# Reading a minibinder's interface with FliW, swap by swap

A tyrosine sits on a helix of the bacterial flagellar assembly factor FliW, offering a partner both an aromatic ring and groups that can hydrogen-bond. The site around it is built mostly from loops, and here it is the target of a 64-residue helical minibinder. Every structure below, and every gain, loss or tie, is computed rather than measured.

Target sequence: MMTSNAIETTRFGSVEFDVQDVVSFRGGLLGFPDAERFIVLQHKEGSPFCWLQSVQLGDLAFLVIDPAHYVPTYAPEMPSEVASELELSEDSARLVYTIVTIPKGDPEGMTLNLAGPLLVNLDNRMAKQVVVEDHRYPIRYKVFEESKQGQPAA

Starting binder: MTREEAVRFIKRMIHRLREFYRIIKGFSREDLRIVLKELIKLLKETGNHNYALMIFLVNWVLDQ

The two are predicted to dock like this:
């Protein structure tokens, strides 16, 4: 029988989860070093957005998305020490999330933190928030303005 | 609105996402759900990221 746990959350009430689905962040997230264990919850049916919900702190969750949905050329250099820390090889299944921030009541002001992606080794569910120092990838990438709404390249 | 009307509206708005958001704020919940269903199909069929943004905006309005 698989081990089953539950946590009371602010957004979702009581959430049951399988310990095998827990994603473990080495060193937590920036600003939350003690929040290391999370589960991924689908935002809405058909939505590519997900909630990264802490299983330690029920009021802590981050809206995340694979940045390829909006920045298809997103390809930050991964430091080799991060790959070693997560036990990544060339054949590892992996996922990249970016944290989504929405100004209060303003979905058009949505930003992605392209400078602090979350790298997940899907084979072992180890993860880390990676600091990217590349001017192409800002902390507050404005999805609606940067996608050049209504002005396609010639 | 019909499914055909929703698809035409979505395709007209795909590069005008701020206008899309402004307009759907006035849609009924039933019409929002029709638009959402067609957006999900179009995203699956094309992979176009603007449909993903439109899905987010429709869900945002539905949650208000």
């Amino acid at each position: 029988m698989m081990t089953s746990n539950a946590i009371e959350t602010t957004r979702f009430g009581s959430v049951e989860f399988d310990v095998q689905d827990v994603v473990s962040f080495r060193g937590g997230l920036l600003g939350f070093p003690d929040a290391e264990r999370f589960i991924v919850l689908q935002h809405k049916e058909g939505s590519p957005f997900c909630w990264l919900q802490s299983v330690q702190l029920g009021d802590l969750a981050f809206l995340v998305i694979d940045p390829a949905h909006y920045v298809p050329t997103y390809a930050p250099e991964m430091p080799s020490e991060v790959a070693s820390e997560l036990e990544l090889s060339e054949d590892s299944a992996r996922l990249v999330y970016t944290i989504v921030t929405i100004p209060k009541g303003d979905p058009e002001g949505m930003t992605l933190n392209l400078a602090g992606p979350l790298l997940v080794n899907l084979d072992n569910r180890m993860a880390k928030q990676v600091v990217v120092e590349d001017h192409r990838y800002p902390i507050r990438y404005k999805v609606f303005e940067e996608s050049k709404q209504g002005q396609p390249a010639a | 609105m019909t499914r055909e009307e929703a698809v035409r509206f979505i395709k007209r708005m795909i590069h005008r996402l701020r206008e899309f958001y402004r307009i759907i704020k006035g849609f009924s919940r039933e019409d929002l759900r029709i638009v959402l269903k067609e957006l999900i199909k179009l995203l699956k069929e094309t992979g176009n990221h603007n449909y993903a943004l439109m899905i987010f905006l429709v869900n945002w309005v539905l949650d208000q």

Binder helix 4 supplies most of the starting interface, from H49 beside that tyrosine, target Y70, to D63 beside target K44. Helices 2 and 3 add flanking contacts. Each mutant is compared with the parent sequence, meaning the best design so far, and only an improvement is carried forward.

## 1. L57Y

The swap L57Y is predicted to be harmful. In the parent sequence, this helix 4 leucine rests against target P107 and F144, whereas the mutant cannot be placed reliably on FliW. Tyrosine may be too long or too polar for that hydrophobic spot.

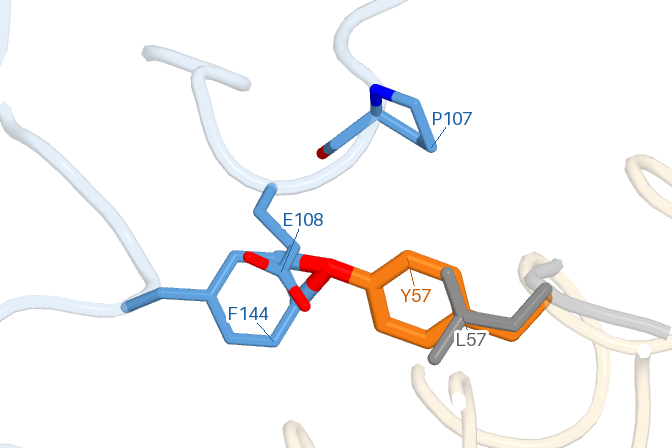
L57Y is shown with the old side chain in gray, the new one in orange, and target P107, E108 and F144 in blue. Throughout, dashed lines are the polar contacts of just the one model drawn; some don't hold up in repeat predictions, and the text doesn't count them.

## 2. A52V

A52V is predicted to be harmless but no help, so alanine stays. On helix 4, the alanine touches target P48, and valine also reaches target H69 and Y70. Touching more of the target does not automatically improve a design.

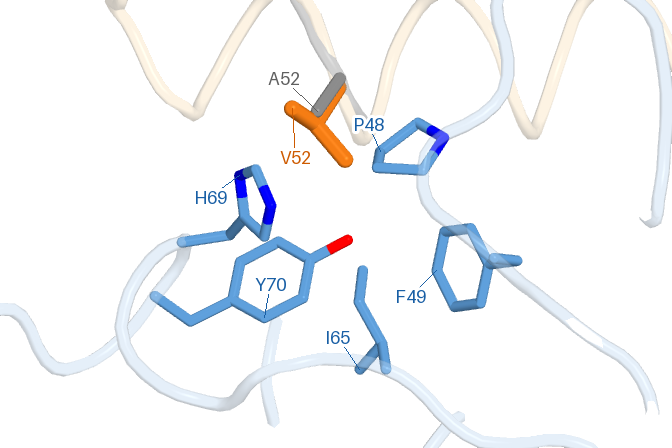
A52V appears with target P48, F49, I65, H69 and Y70.

## 3. W60L

With W60L, the design is predicted to bind worse. The helix 4 tryptophan lies across target I102, G105 and P107, and leucine yields no trustworthy model of the complex. Although hydrophobic, leucine probably cannot cover this loop as a broad, flat ring system does.

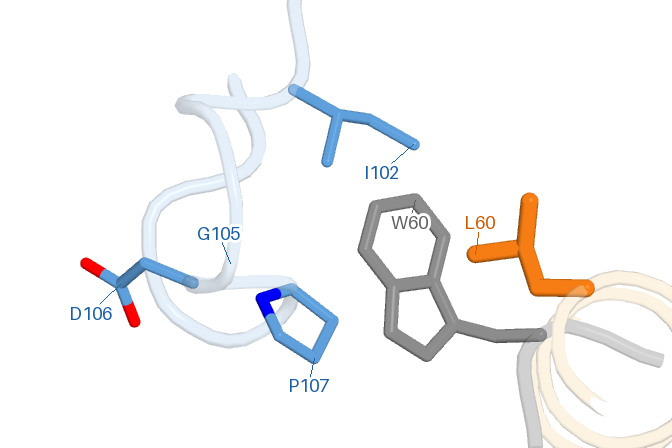
W60L is drawn beside target I102, G105, D106 and P107.

## 4. F56V

F56V is inferior by the score. From the middle of helix 4, phenylalanine reaches into a largely hydrophobic pocket formed by target H43, F49, L63, I102 and M110. The mutant's placement is uncertain, but a short valine would presumably leave much of that pocket empty.

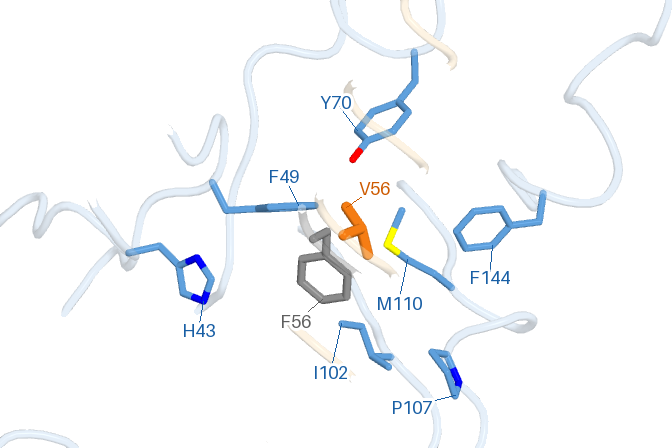
F56V is seen among target H43, F49, Y70, I102, P107, M110 and F144.

## 5. H15G

The swap H15G is predicted to be helpful and enters the parent sequence. Neither residue at this binder loop position keeps a steady contact with FliW, although binder L43 now meets target P48. Glycine's flexibility may let the neighboring helices settle differently, but the contacts offer no direct explanation.

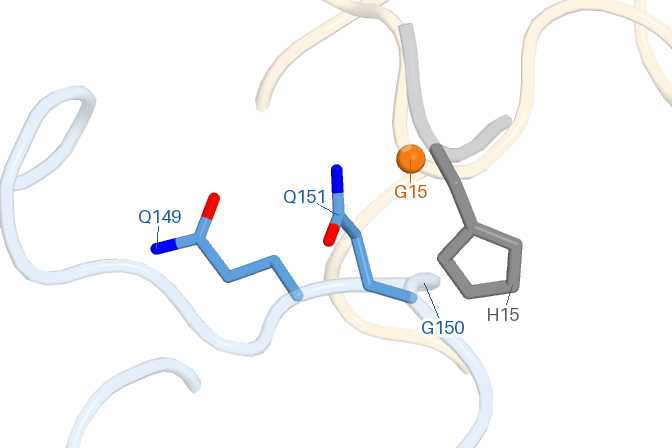
H15G is shown with target Q149, G150 and Q151.

## 6. W60H

The W60H mutant is predicted to bind far worse. Where tryptophan covers target I102, G105 and P107, histidine gives no dependable arrangement. Together with W60L, this suggests that neither a small ring nor an aliphatic chain replaces tryptophan's large nonpolar face.

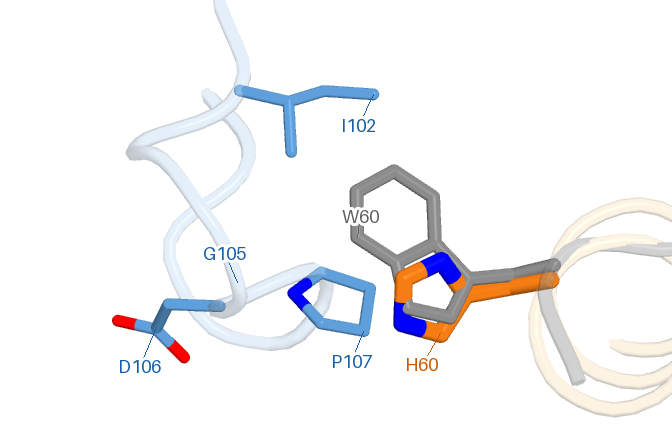
W60H appears beside target I102, G105, D106 and P107.

## 7. A52G

A52G is far superior by the score and joins H15G in the parent sequence. Alanine leans on target P48, while glycine only grazes target P48, F49 and Y70. Elsewhere, binder H49 gains a backbone hydrogen bond to target Y70, binder I55 picks up target G46, and binder L43 leaves target P48.

Removing the methyl group may let helix 4 seat more closely, to its neighbors' benefit. Since valine is tolerated here, this looks like a particular advantage of glycine and not a steady penalty on size.

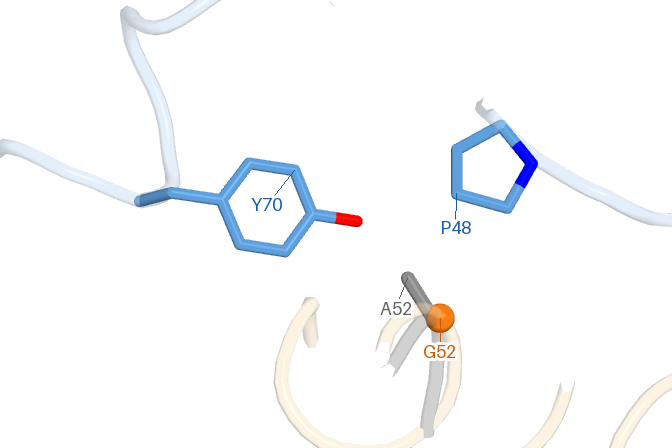
A52G is drawn with target P48 and Y70.

## 8. R22D+L53V

Together, R22D+L53V are predicted to be very harmful. On helix 2, R22 has no steady partner on FliW, but aspartate puts a negative charge near target E108. On helix 4, L53 touches target F49, Y70, V143 and F144, of which valine keeps only Y70 and V143. Binder I55 also loses target G46. Charge repulsion and thinner packing are both plausible causes, and this mutant cannot separate them.

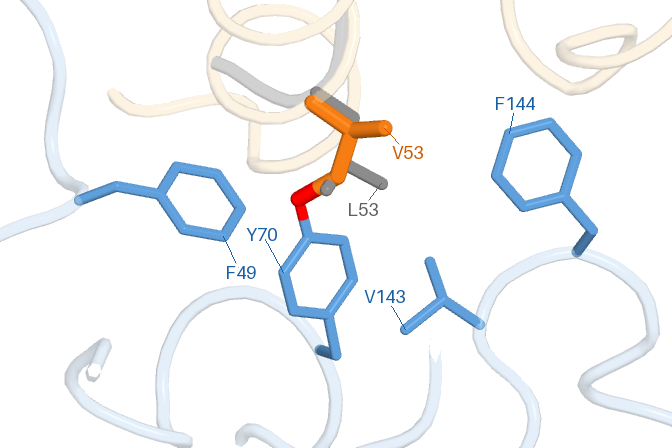
L53V is shown with target F49, Y70, V143 and F144.

## 9. Y21W+N59G

The pair Y21W+N59G is far inferior by the score. In the parent sequence, Y21 on helix 2 lies against target P107 and E108, and N59 on helix 4 touches target K44. The mutant has no reliable bound structure. Tryptophan might crowd the target loop, or glycine might loosen the binder helix, but neither swap can be singled out.

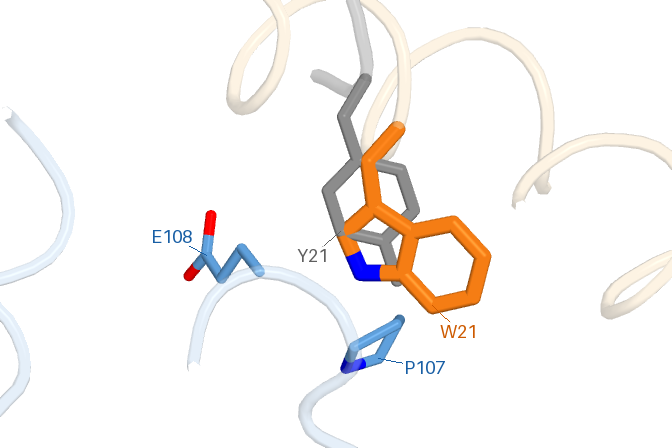
Y21W appears next to target P107 and E108.

## 10. L53I

L53I is predicted to be about neutral, and leucine is retained. Isoleucine keeps target F49 and Y70 but gives up V143 and F144. Target Y70 gains a contact with binder L17 while losing the backbone hydrogen bond with binder H49. A hydrophobic side chain of the same size seems acceptable even when contacts shift.

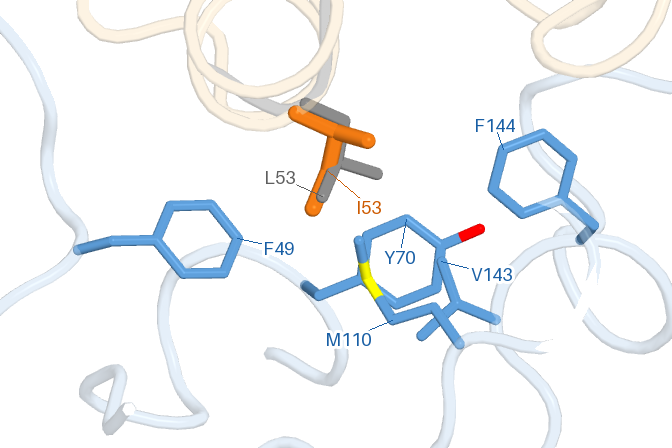
L53I is seen among target F49, Y70, M110, V143 and F144.

## 11. I55T

With I55T, the design is predicted to bind worse. The helix 4 isoleucine covers target G46 and S47, while threonine reaches only G46. Binder F56 loses target L63, and binder L43 replaces I40 against target G46. A new salt bridge from binder K44 to target E45 apparently cannot make up for the smaller, more polar side chain.

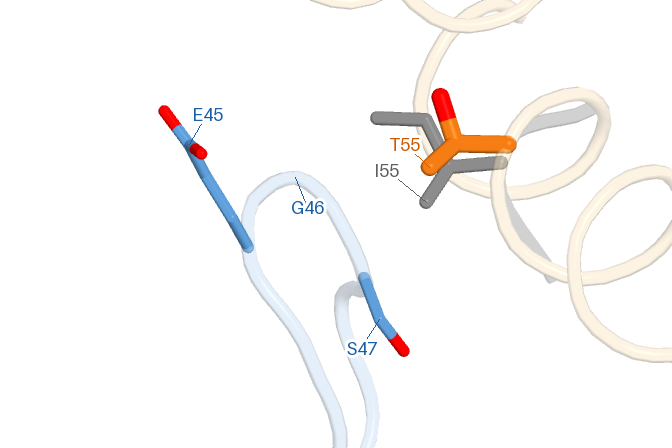
I55T is drawn beside target E45, G46 and S47.

## 12. H49Q+N59D

H49Q+N59D is predicted to be strongly harmful. Binder H49 lies against target H69 and Y70 and hydrogen-bonds to Y70, whereas glutamine retains only the H69 contact. Aspartate at binder position 59 keeps target K44 and adds target H43, without forming a salt bridge. Losing the hold on Y70 is a plausible cause, though either swap could contribute.

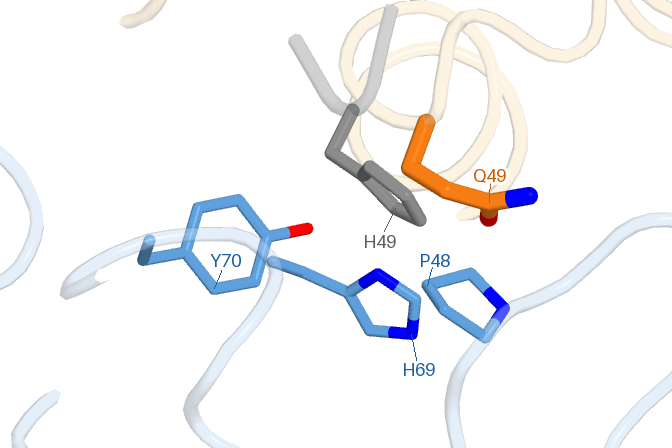
H49Q is shown with target P48, H69 and Y70.

## 13. H49E

By the score, H49E is far inferior. Glutamate nevertheless preserves histidine's contacts with target H69 and Y70, hydrogen bonds included, so these do not explain the result. The cost may come from partly burying a negative charge or losing the ring. Binder F56 also slips away from target L63.

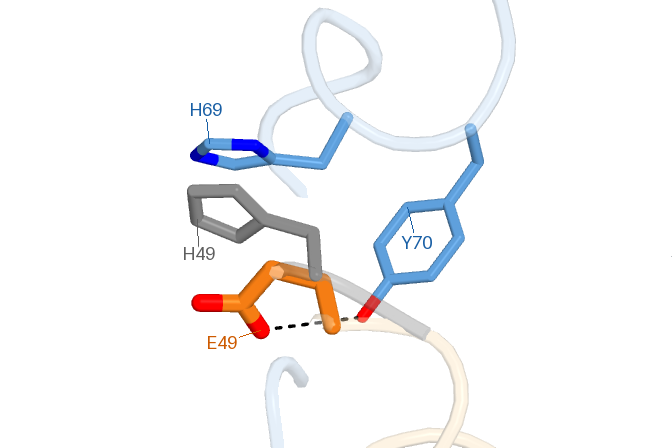
H49E appears beside target H69 and Y70.

## 14. F56Y

The F56Y mutant is predicted to bind worse. Tyrosine keeps target F49, I102 and M110, trades H43 and L63 for P107 and F144, and hydrogen-bonds to the P107 backbone. Binder L53 meanwhile loses target F49 and V143. The hydroxyl seems to redirect the ring, gaining a hydrogen bond at the expense of hydrophobic fit.

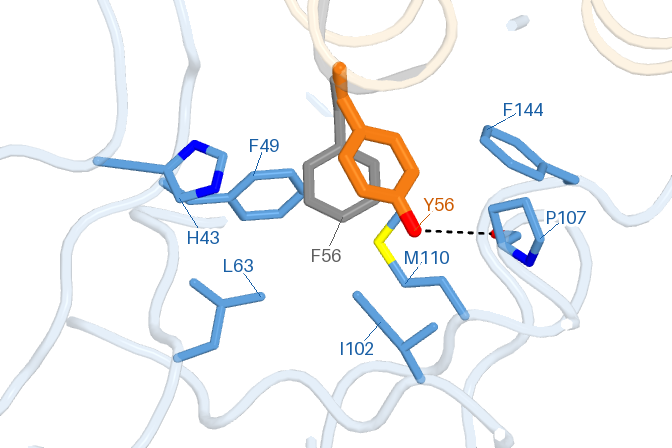
F56Y is seen among target H43, F49, L63, I102, P107, M110 and F144.

## 15. H49W

H49W is predicted to be harmless, with no clear gain, so histidine stays. Tryptophan keeps the packing against target H69 and Y70 and the backbone hydrogen bond to Y70. It also touches target P48, and its other hydrogen bond goes to H69 instead of Y70. Set beside the glutamine and glutamate mutants, this suggests that a ring suits these aromatic neighbors.

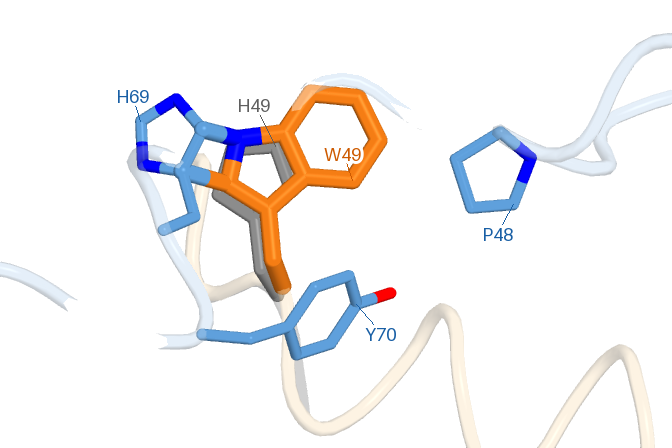
H49W is drawn with target P48, H69 and Y70.

## 16. D63W

The swap D63W is predicted to be very harmful. At the end of helix 4, aspartate forms a salt bridge with target K44, while tryptophan merely rests against that lysine. Charge pairing appears to be worth much more here than added bulk.

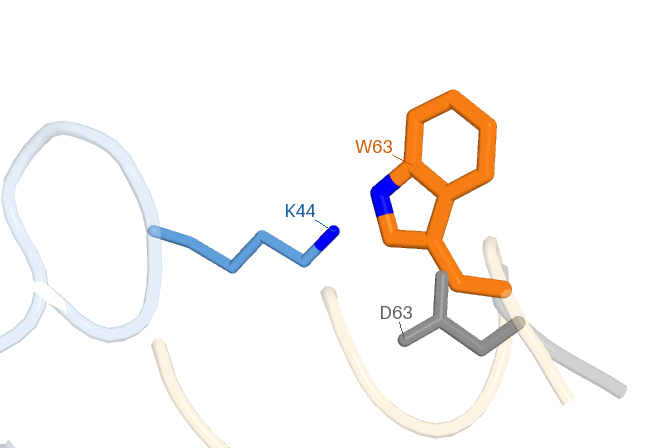
D63W is shown next to target K44.

## 17. I55S

With I55S, the design is predicted to bind far worse. Isoleucine spans target G46 and S47, but serine scarcely reaches G46. Binder R18 also loses its salt bridge to target E108, and binder L53 loses target V143. The decline from isoleucine through threonine to serine suggests that this position needs nonpolar bulk.

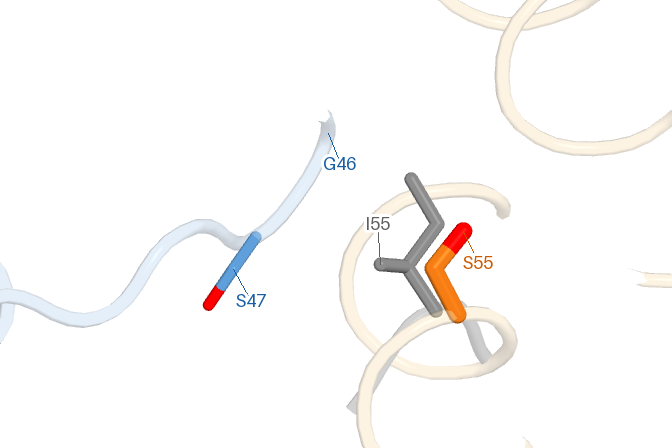
I55S appears with target G46 and S47.

## 18. L39A+N50D

The pair L39A+N50D is predicted to be helpful, and both swaps are kept. Neither binder position 39 on helix 3 nor 50 on helix 4 has a steady target contact before or after, so the contacts leave the gain unexplained. Aspartate near the start of a helix can stabilize it, but neither swap is tested alone.

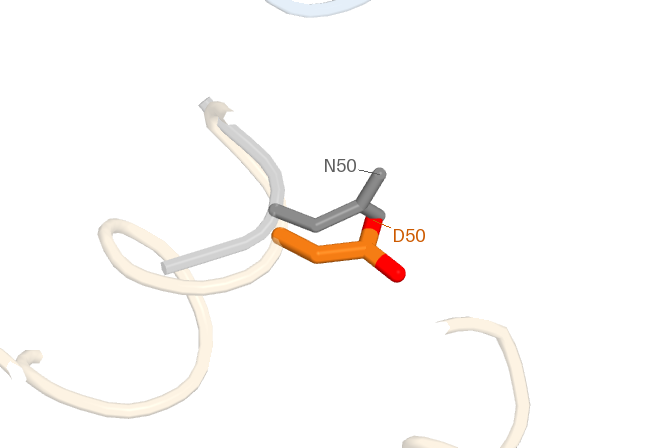
N50D is shown with no target residue close enough to draw.

## The resulting design

The best design overall is H15G+L39A+N50D+A52G. It is far superior to the start by the score, and its interface is predicted with confidence.

Final binder: MTREEAVRFIKRMIGRLREFYRIIKGFSREDLRIVLKEAIKLLKETGNHDYGLMIFLVNWVLDQ

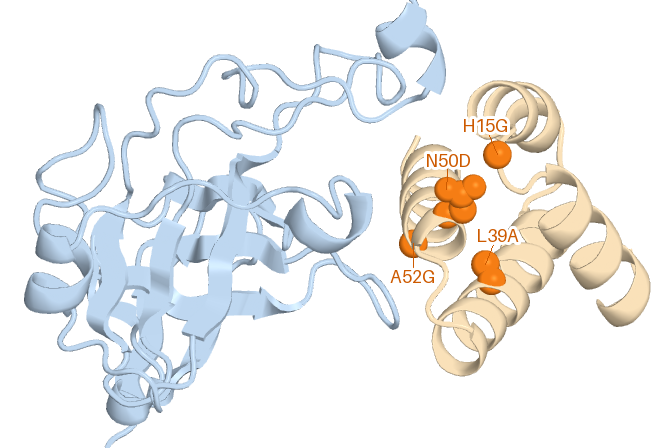
The final complex has the target in pale blue and the binder in pale orange, with side chains that differ from the start as orange spheres.

## What FliW wants from a binder

The predictions favor a hydrophobic face on binder helix 4. Phenylalanine at 56 fills the pocket around target F49, L63, I102 and M110, and tryptophan at 60 covers the loop from target I102 to P107. Beside them belong isoleucine at 55, leucine at 57, and leucine or isoleucine at 53.

At the ends of this face, the predictions favor histidine or tryptophan at 49, against target H69 and Y70, and aspartate at 63, paired with target K44. Binder L17, R18, Y21, I40 and N59 add supporting contacts, including a salt bridge from R18 to target E108, though none is swapped alone.

The predicted gains come from positions with little or no direct contact: glycine at 52, glycine at 15, and L39A+N50D as a pair. The swaps to avoid shrink binder positions 55, 56 or 60, put tyrosine at 56 or 57, put glutamate at 49, or trade the charge at 63 for bulk. R22D+L53V, Y21W+N59G and H49Q+N59D are disfavored as pairs, with each swap's share unknown.